Designing a minibinder against a YhcH/YjgK/YiaL family protein

The target is a YhcH/YjgK/YiaL family protein from Bacteroidaceae, possibly a single domain of it. Its site is a largely hydrophobic face of beta strands, bordered by loops. The 65-residue binder starts with one strand paired to the edge of the target's sheet and two helices lying across the face.

Target sequence: MHSLEIGKTELKGKDLLVNVAQTNPKEKENAKLETHKDYIDIQIPLSGTEIMGYTAAQDCLPVDAPYNAEKDITFFEGLAEDYIAVKPGMFAIFFPQDGHAPGITPDGVKKIIVKVKA

Starting binder: REYVQIMPLSEFVDFFFENIYPRLKAKPGFDEDAVAEVMLKLLSMMGSPDEDIEEFKRRMEEARR

Predicted complex (target, then binder):
């Protein structure tokens, strides 16, 4: 068994954030649409297919809660406009202009999340 | 209007040097060794072939100069 586990890692100045996580099962209706203002969000499913919602940030309305500056996140109400299956061996890139609703899986998924300060 | 980008992991090293590395390098306090260490662990976890891992190392060393 030759996999390396990377826990939560924050590099100097929080310019690069890496999280290796096991997610819980989540239905489409419970996947919140979100944006990040200051980070590029790179999502890398490892153990199974993850469905991710997408809506351009300019079209994300209405907000579910005010911008959380500590976590660099804004949540929005409603379903995404598009849903995309991302399989192991692929990765998805979400820039600040890309609203996304990650985490849709029947059984959860092991994944890497990389955030790069824009 | 830009559509969401989904890429194969075989393109991750190129993506890193085209899109990630320049942003990290431009920030105050950039730590090349720490970033390289983290990225090597990610490549290993993703199951990247040895050729891609060696290419990453070569390009990190070249970028340092």
């Amino acid at each position: 068994m030759h996999s390396l586990e990377i826990g939560k890692t924050e590099l100097k100045g929080k310019d690069l954030l890496v999280n290796v996580a096991q997610t819980n099962p989540k239905e489409k209706e419970n996947a919140k649409l979100e944006t990040h203002k200051d980070y590029i969000d790179i999502q890398i499913p490892l153990s199974g297919t993850e469905i991710m919602g997408y809506t351009a940030a300019q079209d994300c309305l209405p907000v579910d809660a005010p911008y959380n500056a500590e976590k660099d996140i804004t949540f929005f109400e409603g379903l995404a406009e598009d849903y995309i299956a991302v399989k192991p061996g692929m990765f998805a890139i979400f820039f600040p202009q890309d609203g996304h609703a990650p985490g849709i899986t029947p059984d959860g998924v092991k994944k890497i999340i990389v955030k790069v300060k824009a | 209007r830009e559509y969401v980008q989904i890429m194969p992991l075989s393109e991750f090293v190129d993506f890193f040097f085209e899109n990630i590395y320049p942003r990290l390098k431009a920030k105050p306090g950039f730590d090349e060794d720490a970033v390289a260490e983290v990225m090597l662990k990610l490549l290993s976890m993703m199951g990247s072939p040895d050729e891609d891992i060696e290419e990453f190392k070569r390009r990190m060393e070249e970028a340092r100069r």

Everything here is computed: the structures are predictions, and an interface score, rather than an experiment, decides each outcome. Changes always name binder residues. Each design is built on and compared with the parent, the best design up to that point, which stays in place unless it is beaten.

1. Problem: What follows from Glu2Val/Arg23Leu? Solution: The score is essentially unchanged. Either residue at binder loop position 2 only grazes target Tyr54. Arg23, in the first helix, rests against target Ile40 and Ala118, whereas leucine just brushes target Ile40, Val116 and Lys117. Neither charge appears essential.

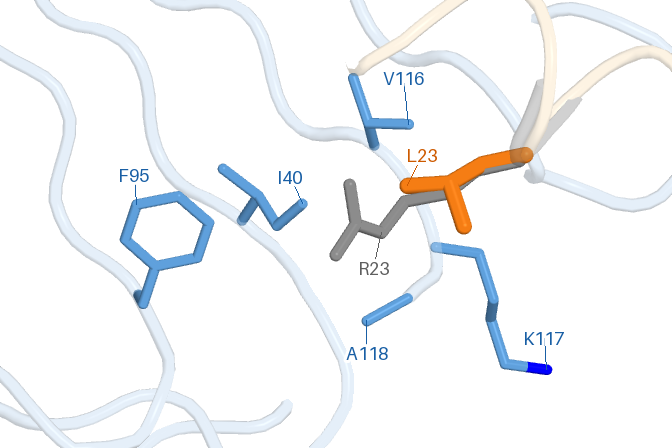
Arg23Leu near target Ile40, Val116, Lys117 and Ala118, with the old side chain gray, the new one orange and target residues blue. The close-ups each come from a single predicted structure, whose polar contacts are dashed; the text goes by what most predictions agree on, which may be fewer bonds.

2. Problem: How does Glu2Pro/Leu24Phe compare? Solution: It is a poorer predicted binder. Pro2 gives up the faint touch on target Tyr54. In the first helix, Phe24 keeps leucine's contacts with target Asp15 and Leu16 and adds Val116. However, binder Leu9 leaves target Phe91 and binder Ile20 leaves target Ile42, so the larger ring may be displacing its helix.

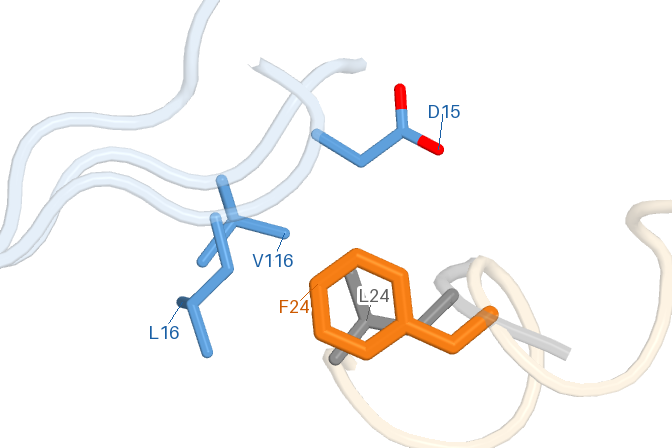
Leu24Phe beside target Asp15, Leu16 and Val116.

3. Problem: What does Gln5Phe/Met45Arg do? Solution: It scores about level with the parent. Phe5 preserves the strand's backbone hydrogen bond to target Ile93 and also reaches Phe95. In the second helix, Arg45 gives up methionine's contacts with target Val20 and Leu46, keeps Ile112 and hydrogen-bonds to the Leu4 backbone, but lies near the like-charged target Lys110. Gains and losses may cancel.

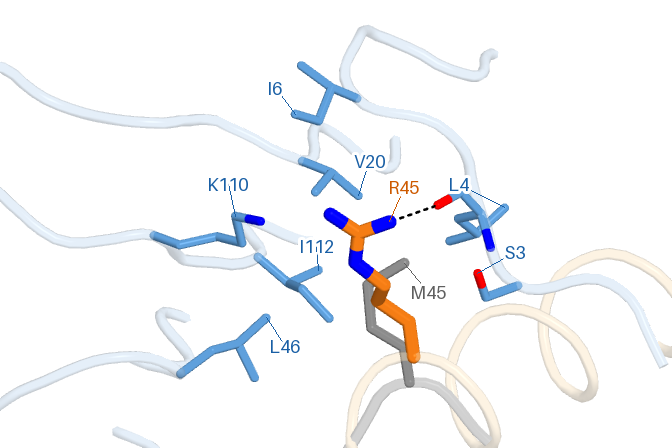
Met45Arg among target Leu4, Val20, Leu46, Lys110 and Ile112.

4. Problem: How does the first helix respond to Phe15Leu/Arg23Lys? Solution: The pair is computed to be strongly unfavorable. Phe15 spans target Ile42, Phe91 and Ile93, while leucine no longer reaches Ile42. Lys23 only skims target Ile40 and Ala118, where arginine settles. Since design 1 tolerates losing Arg23, removing the broad aromatic ring is the likelier cause.

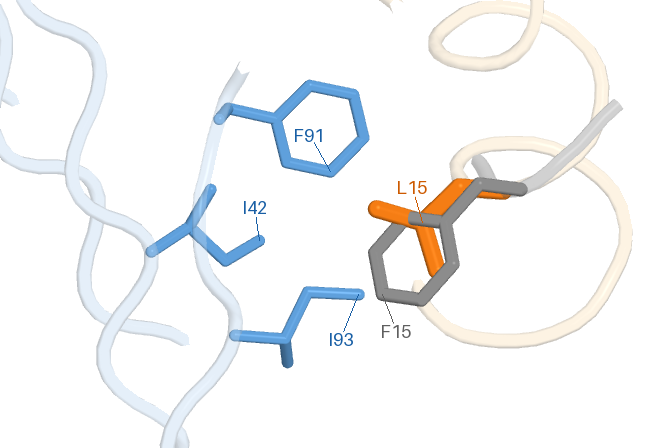
Phe15Leu with target Ile42, Phe91 and Ile93.

5. Problem: What about Val38Ile/Leu42Phe in the second helix? Solution: This design is far inferior by the score. Ile38 meets target Leu11 as valine does. Phe42 keeps target Ile112 but trades Val18 for Ile44 and Val114, while binder Val35 and Met45 lose target Leu16 and Leu46, respectively. Both replacements are larger and may hinder the seating of the helix.

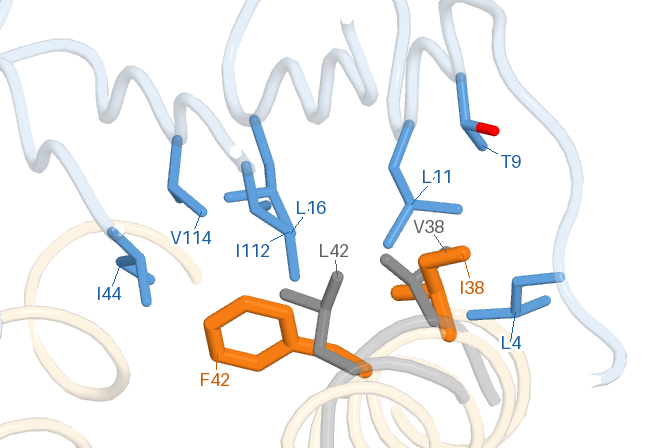
Val38Ile and Leu42Phe near target Leu11, Ile44, Ile112 and Val114.

6. Problem: Where does Glu2Arg/Lys41Arg land? Solution: The score hardly moves. Arg2 grazes target Tyr54 just as glutamate does, despite the reversed charge. In the second helix, Arg41 lacks lysine's contact with target Leu4. Both positions seem peripheral to the interface.

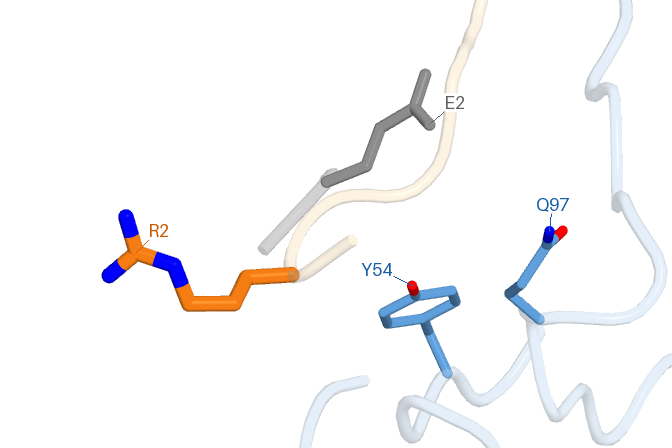
Glu2Arg near target Tyr54 and Gln97.

7. Problem: What is the effect of Gln5Ile/Met39His? Solution: The result is a much poorer predicted binder. Ile5 retains the backbone bond to target Ile93 and adds Phe95, like the tolerated Phe5 of design 3. Met39, in the second helix, lies against target Leu16, but the more polar histidine finds no lasting partner. Losing that nonpolar contact probably matters more, and a new salt bridge from binder Arg1 to target Asp98 does not compensate.

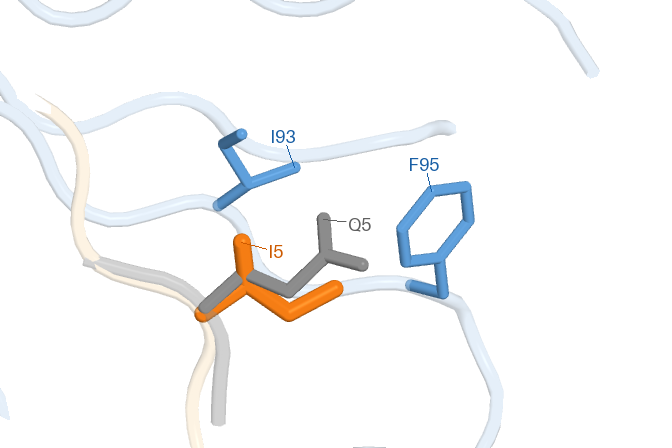
Gln5Ile beside target Ile93 and Phe95.

8. Problem: How does Ile6Val/Leu42Ile fare? Solution: It is comparable to the parent by the score. On the strand, Val6 keeps target Met90 and Ala92 and exchanges Ile84 for Val86. Ile42 stays on target Val18 but loses Ile112. Similar aliphatic side chains appear able to cover these hydrophobic patches in more than one way.

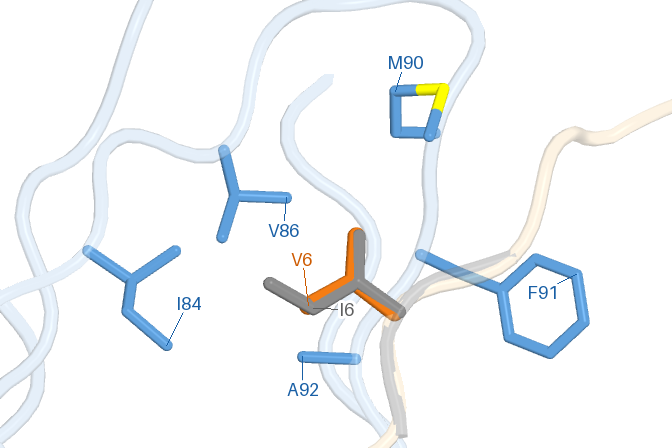
Ile6Val among target Ile84, Val86, Met90 and Ala92.

9. Problem: What comes of Phe12Leu/Pro28Ala? Solution: The combination is computed to be unfavorable. Leu12, in the first helix, still meets target Phe91. Ala28 gains a backbone hydrogen bond to target Lys12, where proline has no regular contact. The contacts do not explain the decline, though replacing proline could loosen the loop between the helices.

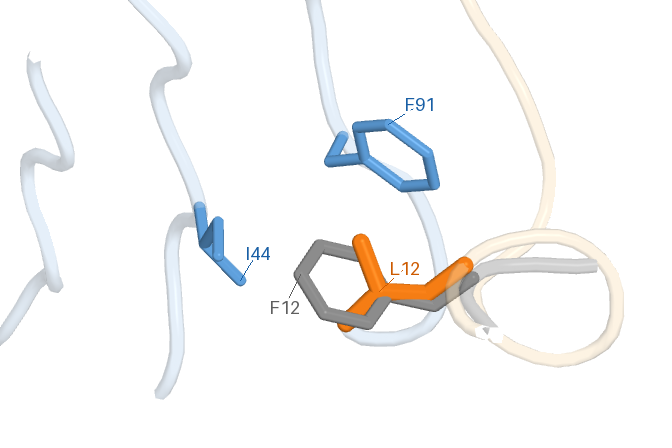
Phe12Leu next to target Ile44 and Phe91.

10. Problem: And Pro8Ile/Phe12Val? Solution: By the score, it is markedly inferior. Pro8 ends the strand against target Met90, which isoleucine only brushes. Val12 still touches target Phe91, but binder Leu9 no longer does. Proline may organize the turn into the first helix, and small, beta-branched valine is a weak helix former, so either change could be responsible.

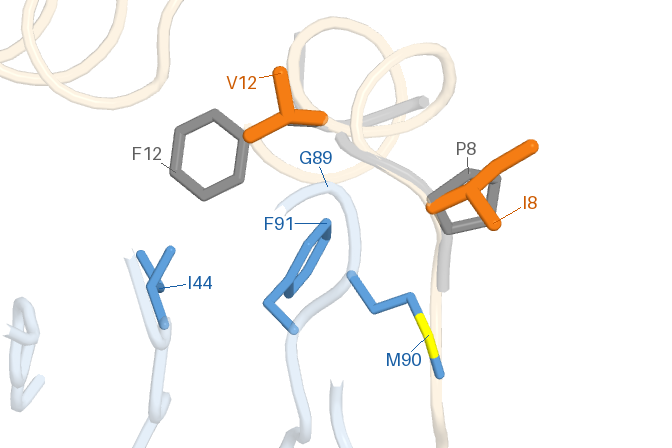
Pro8Ile and Phe12Val near target Ile44, Gly89, Met90 and Phe91.

11. Problem: What happens with Leu24Tyr/Leu42Arg? Solution: Predicted binding is much poorer. Tyr24 adds target Val116 and hydrogen bonds to the backbone of target Asp15 and Lys117, but binder Ile20 loses target Ile42, as with Phe24. Arg42 keeps target Val18 and Ile112 and adds Val20, bringing a charge among hydrophobic side chains. The cost of burying it may outweigh the new bonds, although the ring is also suspect.

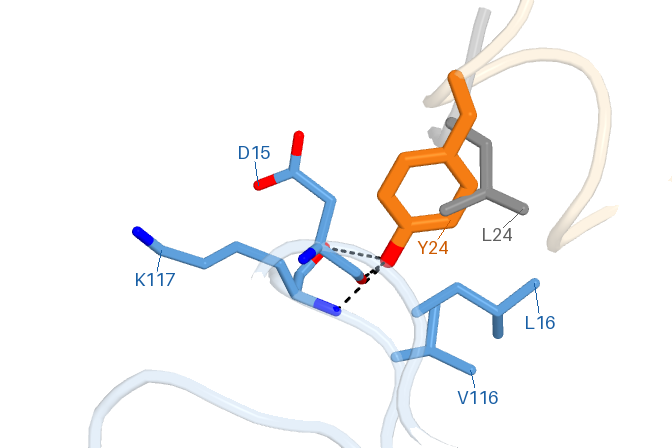
Leu24Tyr with target Asp15, Leu16, Val116 and Lys117.

12. Problem: How does Glu2Pro/Leu9Phe score? Solution: It roughly ties with the parent. Pro2 again sits clear of the target. At the start of the first helix, Phe9 keeps leucine's backbone bond to target Gly89 and its contact with Phe91, and spreads onto Ile44, Leu46 and Met90 for no net gain. Tolerance of Pro2 here points toward Phe24 as the liability in design 2.

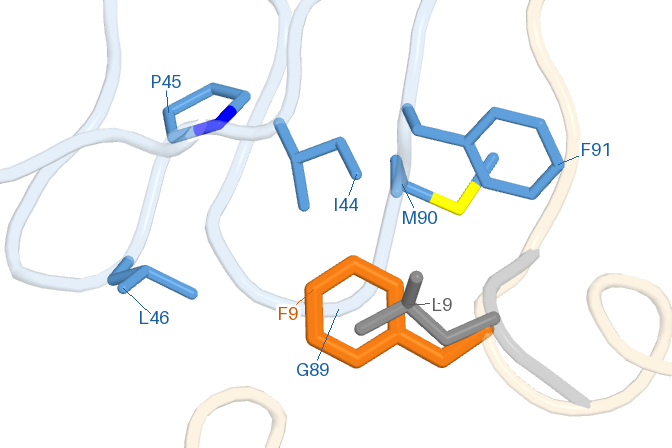
Leu9Phe among target Ile44, Leu46, Gly89, Met90 and Phe91.

13. Problem: What does Phe12Leu/Phe15Tyr yield? Solution: It is computed to be about neutral. Leu12 stays against target Phe91, while Tyr15 retains Ile93 but loses Ile42 and Phe91. Compared with design 4, this suggests that an aromatic ring at position 15 matters more than its exact contacts. It also shifts suspicion in design 9 toward Pro28Ala.

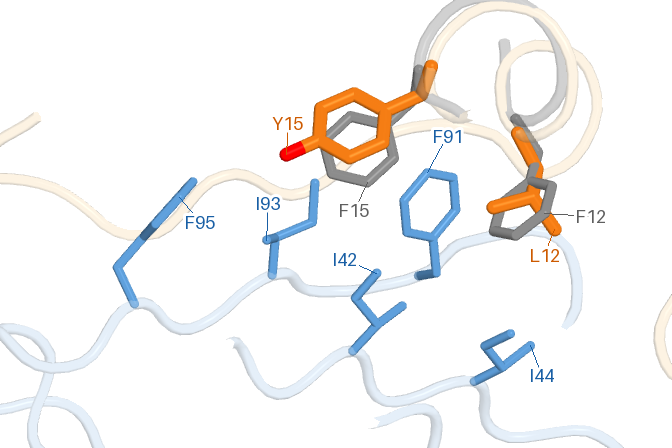
Phe12Leu and Phe15Tyr facing target Ile42, Ile44, Phe91 and Ile93.

14. Problem: What results from Met7Leu/Leu9Asp? Solution: This is a better predicted binder, and it becomes the parent. On the strand, Leu7 keeps methionine's backbone bond to target Phe91 and its contacts with Phe91 and Ile93. Asp9 keeps the backbone bond to target Gly89 but leaves Phe91. No added contact explains the gain. Leucine is less flexible than methionine, and aspartate can stabilize the start of a helix, so either may help hold the binding shape.

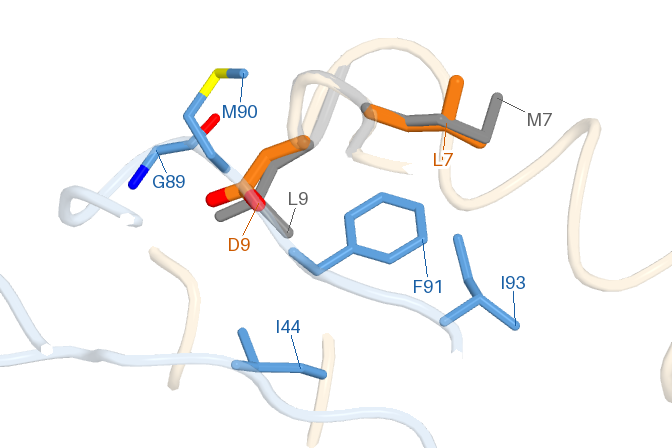
Met7Leu and Leu9Asp beside target Gly89, Met90, Phe91 and Ile93.

15. Problem: How does Ile20Lys/Val38Met perform? Solution: The changes are computed to be highly unfavorable. In the first helix, Lys20 keeps target Val116 but exchanges Ile42 for Ile40, putting a charge near nonpolar residues. Met38 adds target Thr9 and Leu16 to valine's Leu11 and Val18, while binder Leu24 loses target Leu16. Either the charge or crowding by methionine could account for the drop.

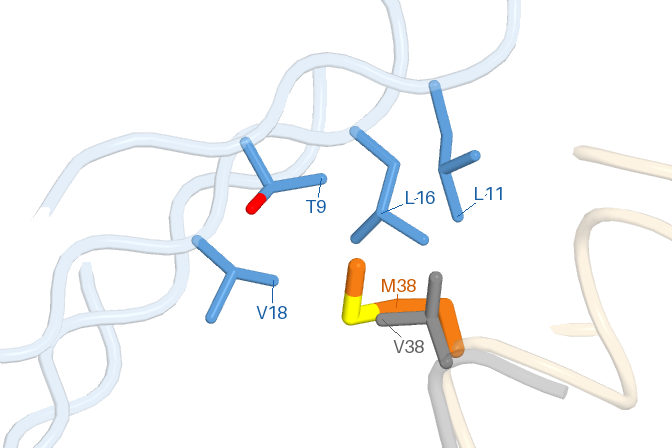
Val38Met among target Thr9, Leu11, Leu16 and Val18.

16. Problem: What about Tyr3Asp/Val38Ala? Solution: It is inferior by the score. In the binder's opening loop, Tyr3 lies against target Asp82 and Ile84, whereas aspartate meets Tyr54 instead. Ala38 retains target Leu11 but no longer reaches Val18. Both changes remove nonpolar surface, which plausibly leaves the interface less well filled.

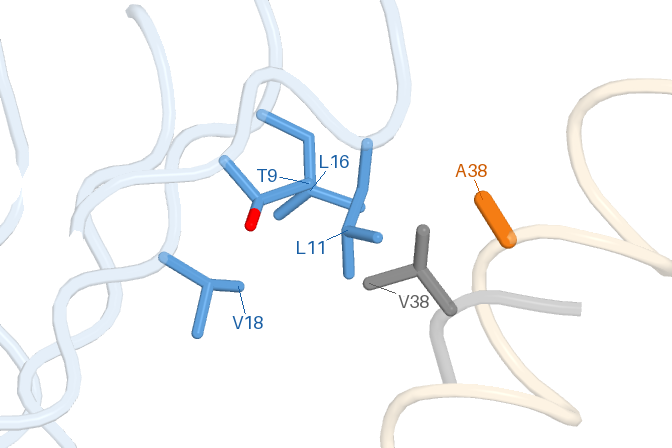
Val38Ala near target Thr9, Leu11, Leu16 and Val18.

17. Problem: Where does Ile20Met/Gly29Ser stand? Solution: It is superior by the score and takes over as the parent. Met20 covers target Ile42 and Val116 as isoleucine does. In the loop between the helices, Ser29 rests against target Lys12, which glycine only grazes. Binder Leu24 now reaches target Val116, and binder Lys27 meets target Lys117 and hydrogen-bonds to the Ala118 backbone, though some other contacts lapse. A flexible nonpolar side chain, a firmer loop or both may let this region settle.

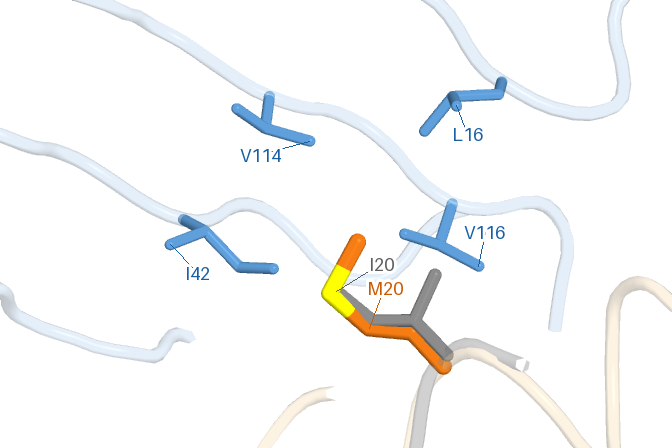
Ile20Met with target Leu16, Ile42, Val114 and Val116.

18. Problem: What follows from Leu7Tyr/Leu24Val? Solution: Predicted binding is poorer. Tyr7 preserves the backbone bond to target Phe91 and the contacts with Phe91 and Ile93. The shorter Val24 keeps target Asp15 but loses Leu16 and Val116. That lost reach is the visible explanation, although a cost from tyrosine cannot be excluded.

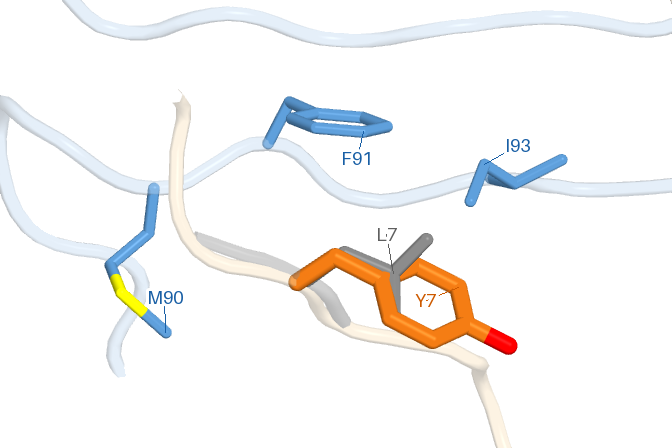
Leu7Tyr beside target Met90, Phe91 and Ile93.

19. Problem: How does Val4Met/Ile6Val compare? Solution: The score shows no clear difference. Just before the strand, Met4 keeps valine's contacts with target Tyr54, Ile84 and Phe94 and adds a backbone hydrogen bond to Asp98. Val6 again swaps target Ile84 for Val86, and binder Gln5 no longer rests against target Ile93. This edge seems to accept several nonpolar arrangements.

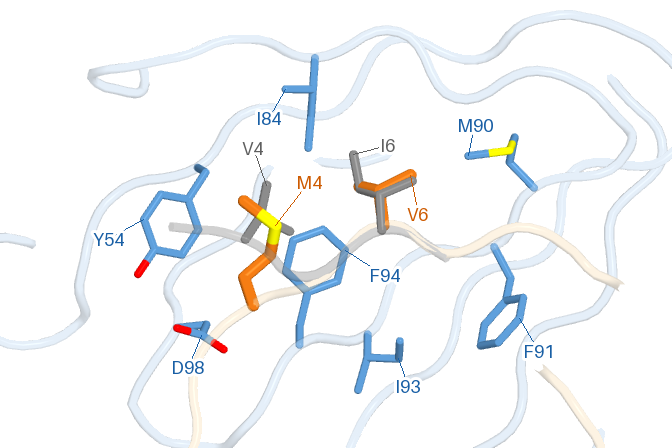
Val4Met and Ile6Val among target Tyr54, Ile84, Met90, Phe94 and Asp98.

The best overall is design 17, which carries Met7Leu/Leu9Asp/Ile20Met/Gly29Ser. It is a far better predicted binder than the start, and its interface is modelled with confidence.

Final binder: REYVQILPDSEFVDFFFENMYPRLKAKPSFDEDAVAEVMLKLLSMMGSPDEDIEEFKRRMEEARR

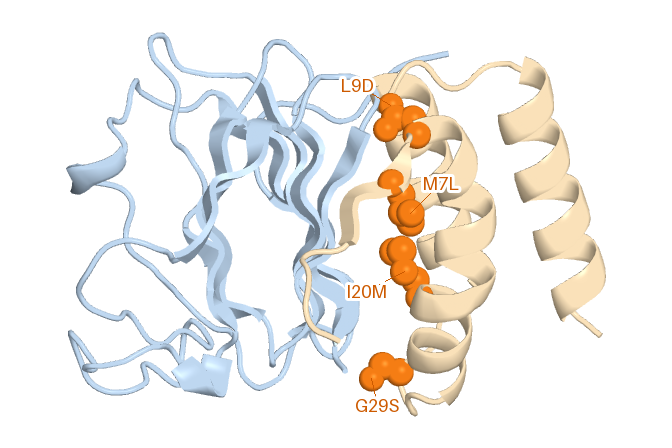
The final complex, with the target pale blue, the binder pale orange and side chains that differ from the start shown as orange spheres.

What does this target want from a binder? Because the changes come in pairs, preferences at single positions remain inferences. The predictions favor a strand anchored by backbone hydrogen bonds from binder positions 5, 7 and 9 to target Ile93, Phe91 and Gly89. They favor nonpolar side chains at binder positions 4 and 6, proline at 8, and Leu7 together with Asp9.

Along the first helix, the predictions favor phenylalanine or leucine at binder position 12 and an aromatic ring at 15, near target Phe91 and Ile93. Binder Met20 and Leu24 cover target Ile42, Val116 and Leu16, and the favored loop has Pro28 and Ser29 near target Lys12. In the second helix, they favor valine at 38 against target Leu11, methionine at 39, and leucine or isoleucine at 42 against target Val18. Binder positions 2, 41 and 45 appear more forgiving.

The predictions argue against positive charges at binder positions 20 and 42, aromatic rings at 24 and 42, histidine at 39, shortening position 24 and resizing position 38. They favor side chains that fit the hydrophobic face closely over those that merely touch more of it.